Scientist: The target is an EthD domain-containing protein from leotiomyceta: MTSTRQPQQLYAITIFGYKKEGMDEKEYHDYVSKSHAGHLKALLAKNHIVSYTMQHNTSQTRALLGQIHPGITAEKEADCDMVVQIVFRDIQDYLRVRQDPHWINVVNPDHVNFADGKRTKFVTGWYEIHVTNGLVVSK

The starting antibody Fv, numbered sequentially along its heavy (HC) and light (LC) chains, is: VH: QVQLVQSGAEVKKPGASVKVSCKAFGYIFTSYFMHWVRQAPGQGLEWVGWIYPQFNTTNYAQKFQGRVTMTRDTSISTAYMELSRLRSDDTAVYYCARVEWLEMAMDIWGQGTMVTVSS VL: DIQMTQSPSSVSASVGDRVTIACRASESIGLGLNWYQQRPGKAPQLLIYAANELESGVPSRFSGSGSGTDFTLTINSLQPEDFATYYCQQSKKTNWTFGGGTKLEIK

Computed backbone of the complex, before any changes:
């Protein structure tokens, strides 16, 4: 729920992640969800990060797309295994995370254990919440 | 195209200091870590430390704490390693090497700088 | 510090042979292991990163395997240009550490 008194513009970095070749699908998603996220989330909170979310794209959950868009073709479906969003009010909050010794020595090295880093893609943008927890957010 | 070019060989006496330079070409200098590795004659590789030019942050191997200083000049895309209170067992070839943060591996190496410490 | 133990320290083999080089870490490093080739008088060059990822431009006869504490570098169909010393290196934990090297001599 955002502040209504003086809302500050939100921004996000979105990370499109790919599973390391040959890694088991369940193992990948379990590792990222528990081990990797466990290394990072306290540091994000300490630096006033607004939100840290993961969307796990599994063979089971991909079937939902066919219920939403019957007859969808493969070229319309994104092939990433993971979508991570980190939401912040100020880019400096995220830059402090990236230069923190814990990120450099613990979080960052952990990426080789699960990620196909060559395929990883990033995008940044401004971020809006219109509905959260079933409630409409007023501007 | 992408390359690292180091300064020339140095001959020093025990107790002196040496400063080795490493100039980066063909990539965005501030976007990669710069690591330093040394190799004594006939011996294996030994990690000395790194500098991250974007934030001017460093991390040194415990063995070199208090004797090594890593710096950079982003205007000329150059990293430096200074080693003080030199001893004869500091005689080695000193390499700089680039590391991309996601791969955590030294993918481009400088040609090496021979530092000889002799009395 | 994480100790990296390579074996053998040297090996002689013929062109066309399959050669394996072992690297053992003193504690688990996950997949944080890299392999380098160093030809005489030259700087090292990256061959394999993240235990099994082949660096761009490296011939497919090179492969890496393993996780945790036990890793191997395999050269299938050895070529004359593969005469070099090979080093493993862990990137999991500061200080970064190298194995002692394996000198490959071609008969």
């Amino acid at each position: 729920m955002t502040s209504t008194r003086q809302p500050q513009q939100l921004y996000a970095i979105t990370i499109f992640g790919y599973k390391k070749e040959g890694m088991d699908e369940k193992e990948y998603h379990d590792y990222v969800s528990k081990s990797h996220a466990g290394h990072l989330k306290a540091l994000l909170a300490k630096n006033h990060i607004v939100s840290y979310t993961m969307q796990h794209n599994t063979s089971q959950t991909r079937a939902l797309l066919g219920q939403i868009h019957p007859g969808i073709t493969a070229e319309k479906e994104a092939d990433c295994d993971m979508v991570v969003q980190i939401v912040f009010r100020d880019i400096q909050d995220y830059l402090r995370v990236r230069q923190d010794p814990h990120w450099i020595n613990v979080v960052n090295p952990d990426h080789v254990n699960f990620a196909d880093g060559k395929r990883t893609k990033f995008v940044t943008g401004w971020y809006e919440i219109h509905v959260t927890n079933g409630l409409v957010v007023s501007k | 195209q992408v390359q690292l070019v180091q300064s020339g060989a140095e001959v020093k006496k025990p107790g002196a200091s040496v400063k080795v330079s490493c100039k980066a070409f063909g990539y965005i200098f501030t976007s990669y870590f710069m690591h330093w590795v040394r190799q004594a004659p006939g011996q294996g590789l030994e990690w000395v430390g790194w500098i991250y030019p974007q934030f001017n942050t460093t991390n040194y191997a415990q063995k070199f704490q208090g004797r090594v200083t890593m710096t950079r000049d982003t205007s000329i895309s150059t990293a430096y390693m200074e080693l003080s209170r030199l001893r004869s067992d500091d005689t080695a070839v000193y390499y700089c090497a680039r590391v991309e943060w996601l791969e955590m591996a030294m993918d481009i190496w400088g040609q090496g700088t021979m530092v000889t410490v002799s009395s | 510090d994480i100790q990296m133990t390579q074996s053998p320290s040297s090996v002689s083999a013929s062109v066309g042979d399959r050669v394996t080089i072992a690297c053992r870490a003193s504690e688990s490093i996950g997949l944080g292991l890299n392999w380098y080739q160093q030809r005489p008088g030259k700087a090292p060059q990256l061959l394999i990163y993240a235990a099994n990822e082949l660096e761009s431009g490296v011939p497919s006869r090179f492969s890496g395997s393993g996780s945790g504490t036990d890793f191997t570098l395999t050269i299938n169909s050895l070529q004359p240009e593969d005469f070099a010393t090979y080093y493993c290196q862990q990137s999991k934990k500061t200080n970064w550490t190298f194995g002692g090297g394996t000198k490959l001599e071609i008969k």

Colleague: All structures and effects here come from comparing computed predictions of the interface, not from measurements.

Scientist: What does HC L102S, in CDR-H3, do?

Colleague: It is expected to hurt badly. HC Leu102 nestles among target His111, Gly117, Thr120 and Phe122, and with serine the antibody has no reliable placement. A small polar side chain probably cannot fill that space. The starting design remains the reference, the best so far.

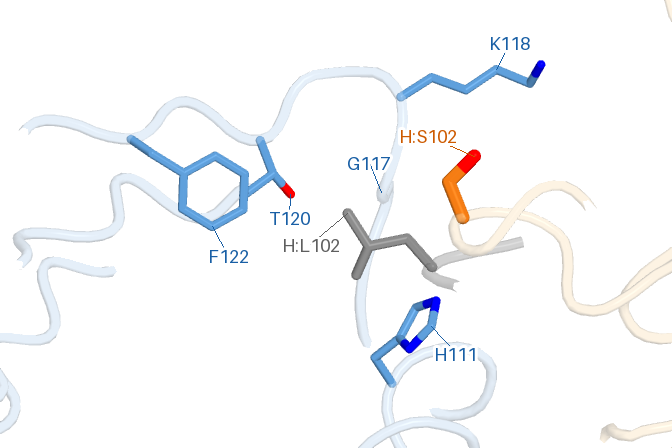
HC L102S, with the old side chain gray, the new one orange, and target His111, Gly117, Lys118, Thr120 and Phe122 blue. Dashes in these pictures mark polar contacts in a single prediction; only those that persist from model to model count as bonds in the text.

Scientist: How about HC F55Q/LC G32V?

Colleague: Predicted affinity is much lower. HC Phe55 in CDR-H2 rests against target Gln99, while LC Gly32 in CDR-L1 grazes target Val112 and Asn113. The variant's binding mode is uncertain. Losing the ring or crowding the glycine's position could be responsible, but the pair does not separate them.

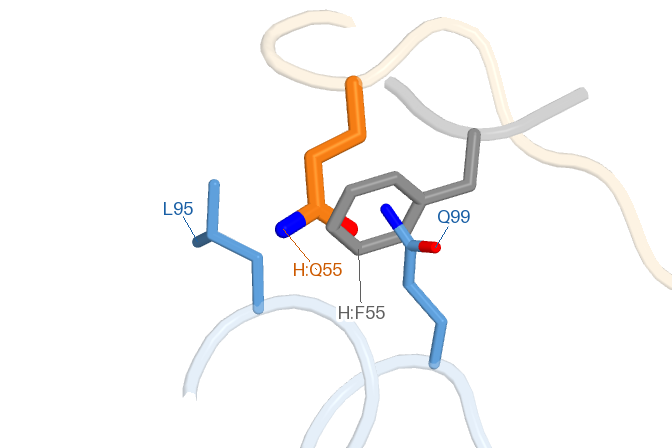
HC F55Q beside target Leu95 and Gln99.

Scientist: And LC S91G, in CDR-L3?

Colleague: That is a predicted loss. LC Ser91 only brushes target Pro109, yet the glycine variant cannot be placed with confidence. So light a contact does not explain the result, though glycine might loosen the loop.

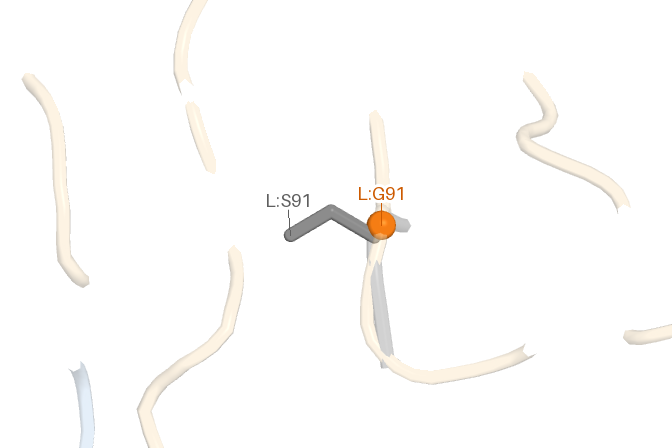
LC S91G, with no target residue near enough to be drawn.

Scientist: What happens with LC Y49A, in the framework?

Colleague: Predicted affinity is about the same, so the reference stands. LC Tyr49 lies against target Lys118, whereas alanine makes no lasting contact. Meanwhile HC Glu103 gains contact with target Gly117 and a hydrogen bond to the backbone of target Lys118, which may offset the missing ring.

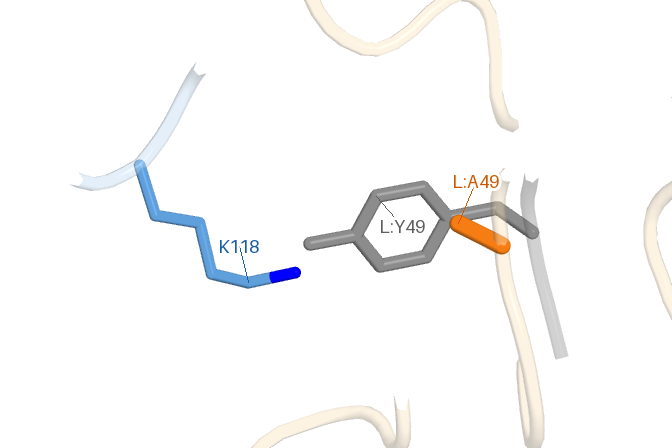
LC Y49A next to target Lys118.

Scientist: What about HC F55S/W101L?

Colleague: Together they give a large predicted loss. HC Trp101 in CDR-H3 meets target Arg98, Trp103, Asn108 and Phe122, and its backbone hydrogen-bonds to that asparagine. With both it and HC Phe55 replaced, no dependable complex emerges. Leucine probably cannot cover the surface an indole does, although losing the phenyl ring against target Gln99 may also count.

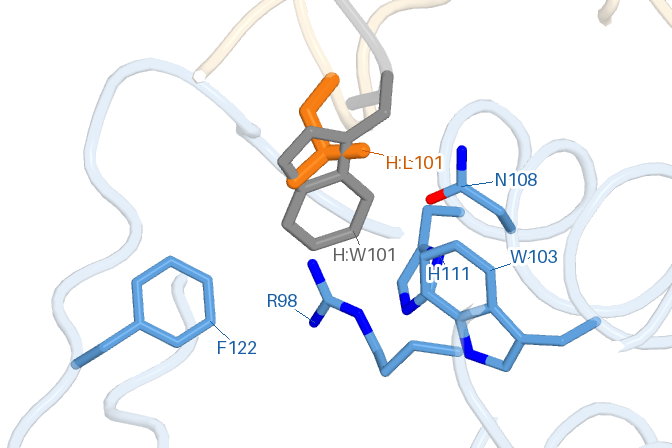
HC W101L among target Arg98, Trp103, Asn108, His111 and Phe122.

Scientist: How does HC L102G/LC Y49I fare?

Colleague: It is expected to hurt severely, and its position on the target is unclear. Glycine removes the side chain that reaches target His111 and Phe122, and isoleucine replaces the ring on target Lys118. Since alanine is tolerated at LC position 49, the missing leucine is the likelier cause.

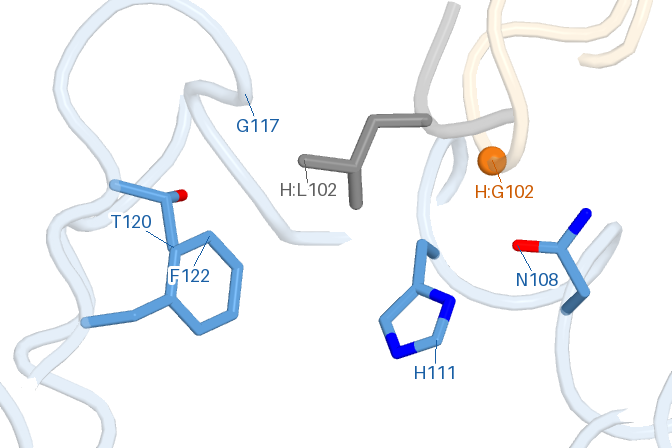
HC L102G, laid onto the reference's pose, with target Asn108, His111, Gly117, Thr120 and Phe122.

Scientist: What does LC G30K do in CDR-L1?

Colleague: It is expected to help, and this variant becomes the reference. Glycine hardly reaches target Asn113, but lysine lies against it and hydrogen-bonds to target Tyr31. A long chain with a polar tip seems suited to bridging that distance. Elsewhere, HC Phe55 picks up target Leu95, while HC Phe33 loses target Ile104.

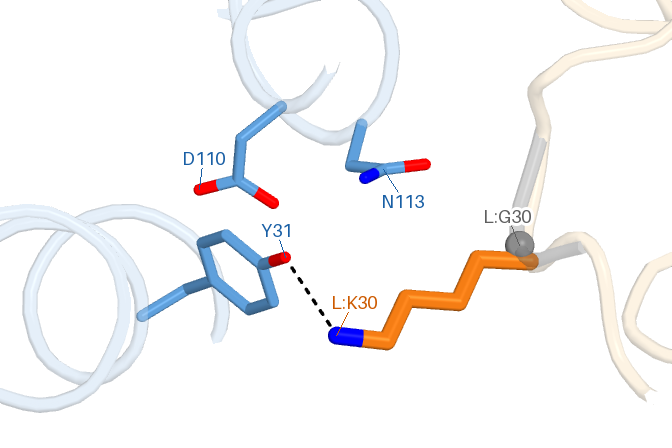
LC G30K with target Tyr31, Asp110 and Asn113.

Scientist: And HC E103W, in CDR-H3?

Colleague: Predicted affinity is far lower. In the reference, HC Glu103 lies along target Lys118 and forms a salt bridge with it. Tryptophan leaves no trustworthy arrangement to inspect. It removes the charge, and its broad, rigid ring may not fit there.

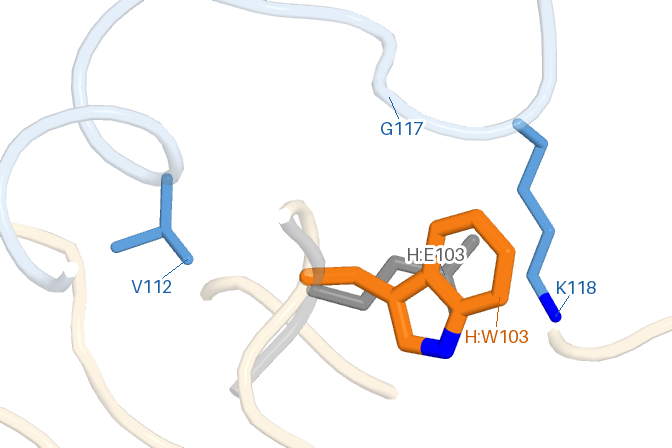
HC E103W near target Val112, Gly117 and Lys118.

Scientist: What comes of HC T57I/LC Y49W?

Colleague: A predicted gain, and both mutations join the reference. HC Thr57 in CDR-H2 has no consistent contact, whereas isoleucine reaches target Gln99. LC Trp49 keeps the tyrosine's contact with target Lys118, offering a wider face to the lysine's hydrocarbon stem. Extra nonpolar packing is a plausible reason, but neither mutation can be credited alone.

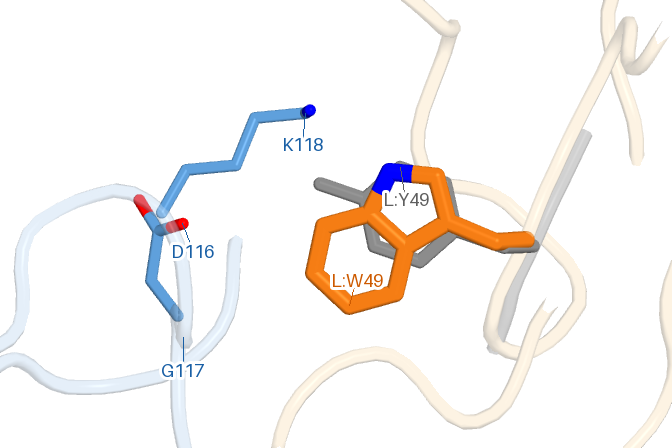
LC Y49W beside target Asp116, Gly117 and Lys118.

Scientist: How about LC K92I, in CDR-L3?

Colleague: Little change is predicted, and it is not kept. Lysine skims target Asn105 and Pro109. Isoleucine also approaches target Val112 and Asn113, but all these contacts are glancing, probably too faint to reward a hydrophobic side chain.

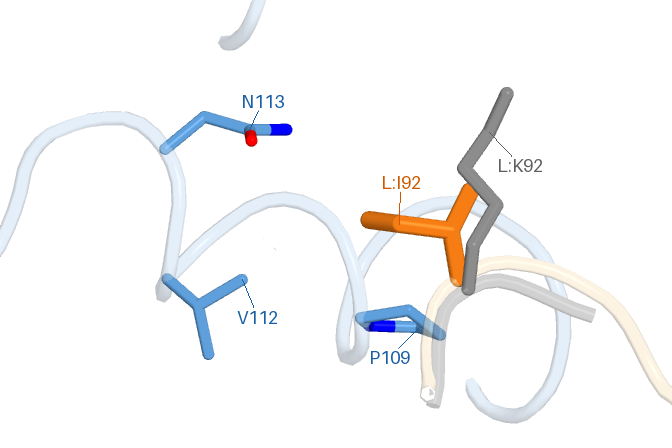
LC K92I with target Pro109, Val112 and Asn113.

Scientist: What about HC F55L/LC N52Q?

Colleague: The predicted loss is large. HC Phe55 now spans target Leu95, Arg98 and Gln99, and LC Asn52 in CDR-L2 hydrogen-bonds to target Lys20. Both mutations preserve the general chemistry, yet the variant has no well-defined placement. Ring shape or amide reach may matter, or both.

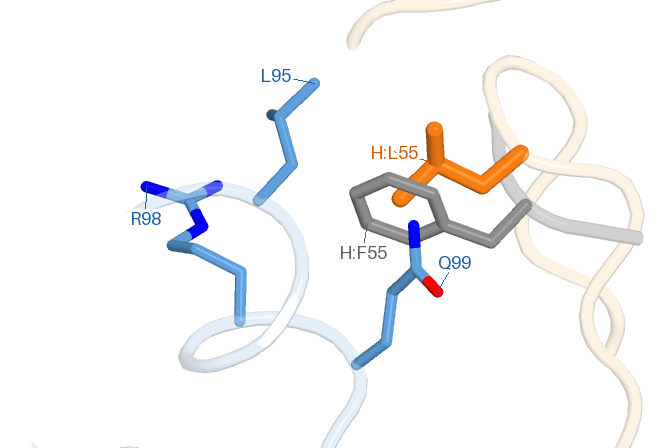
HC F55L beside target Leu95, Arg98 and Gln99.

Scientist: And HC F55T/W101Y?

Colleague: This pair is expected to hurt greatly. HC Thr55 keeps target Gln99 but loses Leu95 and Arg98. HC Tyr101 retains target Trp103, Asn108 and Phe122, with a backbone hydrogen bond to the asparagine, but it too loses target Arg98. The smaller side chains appear to cover this helical surface less fully, though their shares of the loss are unknown.

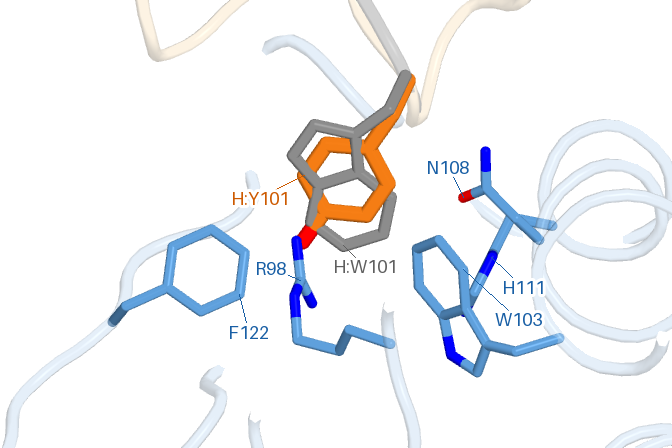
HC W101Y among target Arg98, Trp103, Asn108, His111 and Phe122.

Scientist: What does HC L102G do by itself?

Colleague: Predicted affinity is lower. The leucine's packing with target His111, Gly117, Thr120 and Phe122 gives way to faint contact with target Asn108, His111 and Val112. Neighbouring HC Trp101 also loses target Arg98, suggesting that the leucine both fills its own site and helps seat the loop.

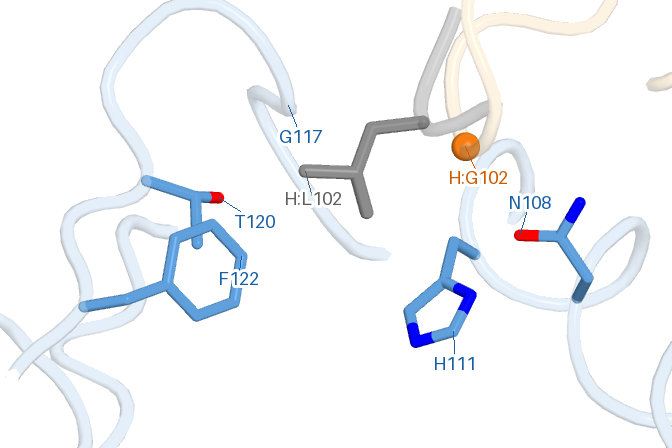
HC L102G with target Asn108, His111, Gly117, Thr120 and Phe122.

Scientist: How does HC L102S/LC E53Q compare?

Colleague: It brings a steep predicted loss. Of the leucine's partners, HC Ser102 keeps only target Gly117. In CDR-L2, LC Gln53 retains the hydrogen bond to the backbone of target Glu21, but the salt bridge with target Lys20 becomes simple packing. HC Phe55 also loses target Leu95, and HC Trp101 loses target Arg98 and Trp103. Serine alone is damaging in the starting design, so it probably explains much of this.

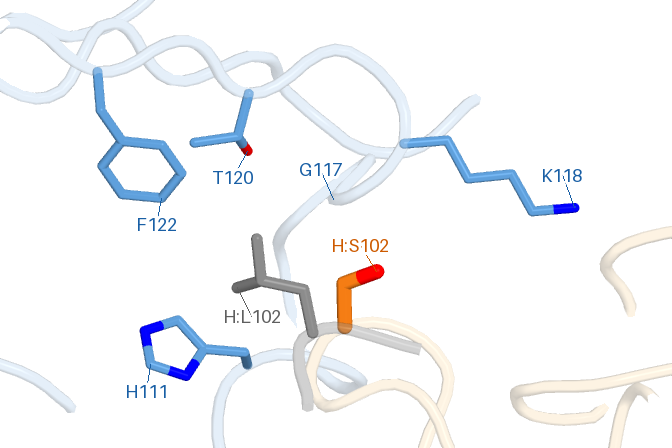
HC L102S with target His111, Gly117, Lys118, Thr120 and Phe122.

Scientist: What about HC M104V, in CDR-H3?

Colleague: Much lower affinity is predicted. HC Met104 lies across target Pro109 and Val112, a nonpolar patch on a helix, and with valine the complex is poorly defined. Valine is hydrophobic too, but being short and branched, it probably lacks methionine's flexible reach.

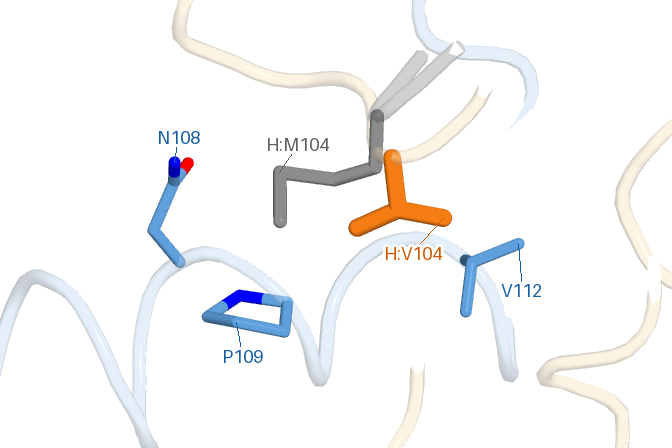
HC M104V near target Asn108, Pro109 and Val112.

Scientist: And HC E103I?

Colleague: Predicted affinity is higher, making this the new reference. Isoleucine gives up the salt bridge to target Lys118 but still lies against that residue and adds target Gly117. LC Trp49 also gains packing with target Asp116, and LC Glu53 with target Glu21. A compact nonpolar fit seems worth more than the charge, which suggests that tryptophan's trouble at HC position 103 is its bulk.

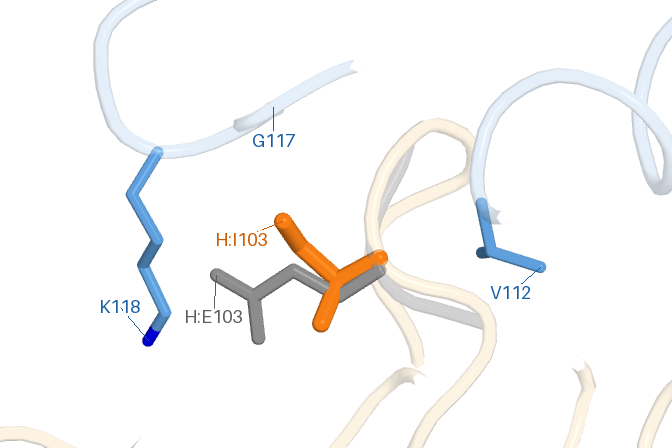
HC E103I near target Val112, Gly117 and Lys118.

Scientist: What does LC E53S do?

Colleague: It is predicted to be roughly neutral, so the reference keeps glutamate. LC Glu53 forms a salt bridge with target Lys20 and contacts target Glu21, but sits near the like charge of target Asp116. Serine just hydrogen-bonds to target Lys20, and LC Asn52 loses its bond to the backbone of target Glu21. Relief from repulsion may balance the lost contacts.

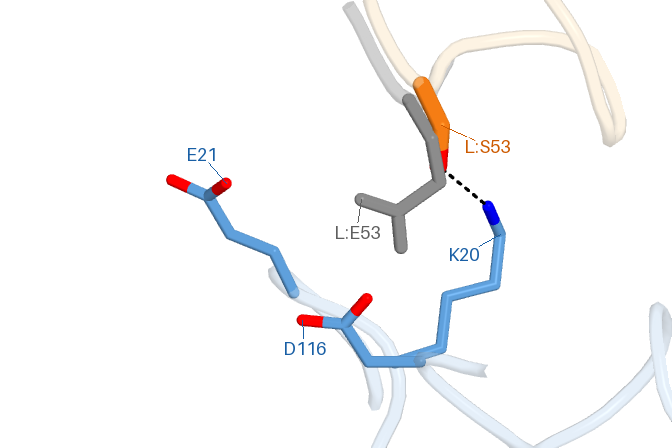
LC E53S with target Lys20, Glu21 and Asp116.

Scientist: Which design is best overall?

Colleague: The one carrying HC T57I/E103I and LC G30K/Y49W. Its interface is confidently modelled, and its predicted affinity is far higher than the starting design's: VH: QVQLVQSGAEVKKPGASVKVSCKAFGYIFTSYFMHWVRQAPGQGLEWVGWIYPQFNITNYAQKFQGRVTMTRDTSISTAYMELSRLRSDDTAVYYCARVEWLIMAMDIWGQGTMVTVSS VL: DIQMTQSPSSVSASVGDRVTIACRASESIKLGLNWYQQRPGKAPQLLIWAANELESGVPSRFSGSGSGTDFTLTINSLQPEDFATYYCQQSKKTNWTFGGGTKLEIK

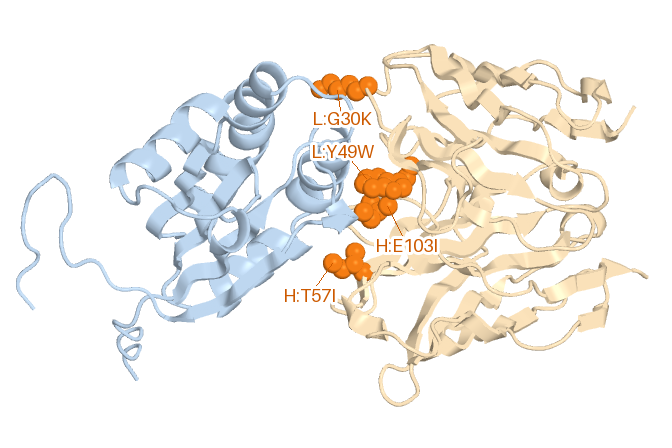
The whole final complex, with the target pale blue, the binder pale orange and the side chains that differ from the start as orange spheres.

Scientist: So what does this target want from a binder?

Colleague: The predictions favor a hydrophobic CDR-H3 with well-matched shapes. HC Trp101 supplies a broad ring against target Arg98, Trp103 and Phe122, and HC Leu102 fills the space by target His111 and Thr120. HC Ile103 fits compactly against target Gly117 and Lys118, while HC Met104 reaches target Pro109 and Val112. Beside that core, they favor aromatic HC Phe55 and nonpolar HC Ile57 at target Gln99, and LC Trp49 at target Lys118, though those preferences rest on paired mutations.

The light chain adds polar contacts, with the long LC Lys30 reaching target Tyr31, and LC Asn52 and Glu53 engaging target Lys20 and Glu21. Charge appears dispensable at LC positions 53 and 92.

The predictions argue against shrinking HC Leu102 or Met104, placing a bulky ring at HC position 103, or putting glycine at LC position 91. Every paired variant that replaces HC Phe55 or Trp101 also shows a large predicted loss, so both rings are best retained.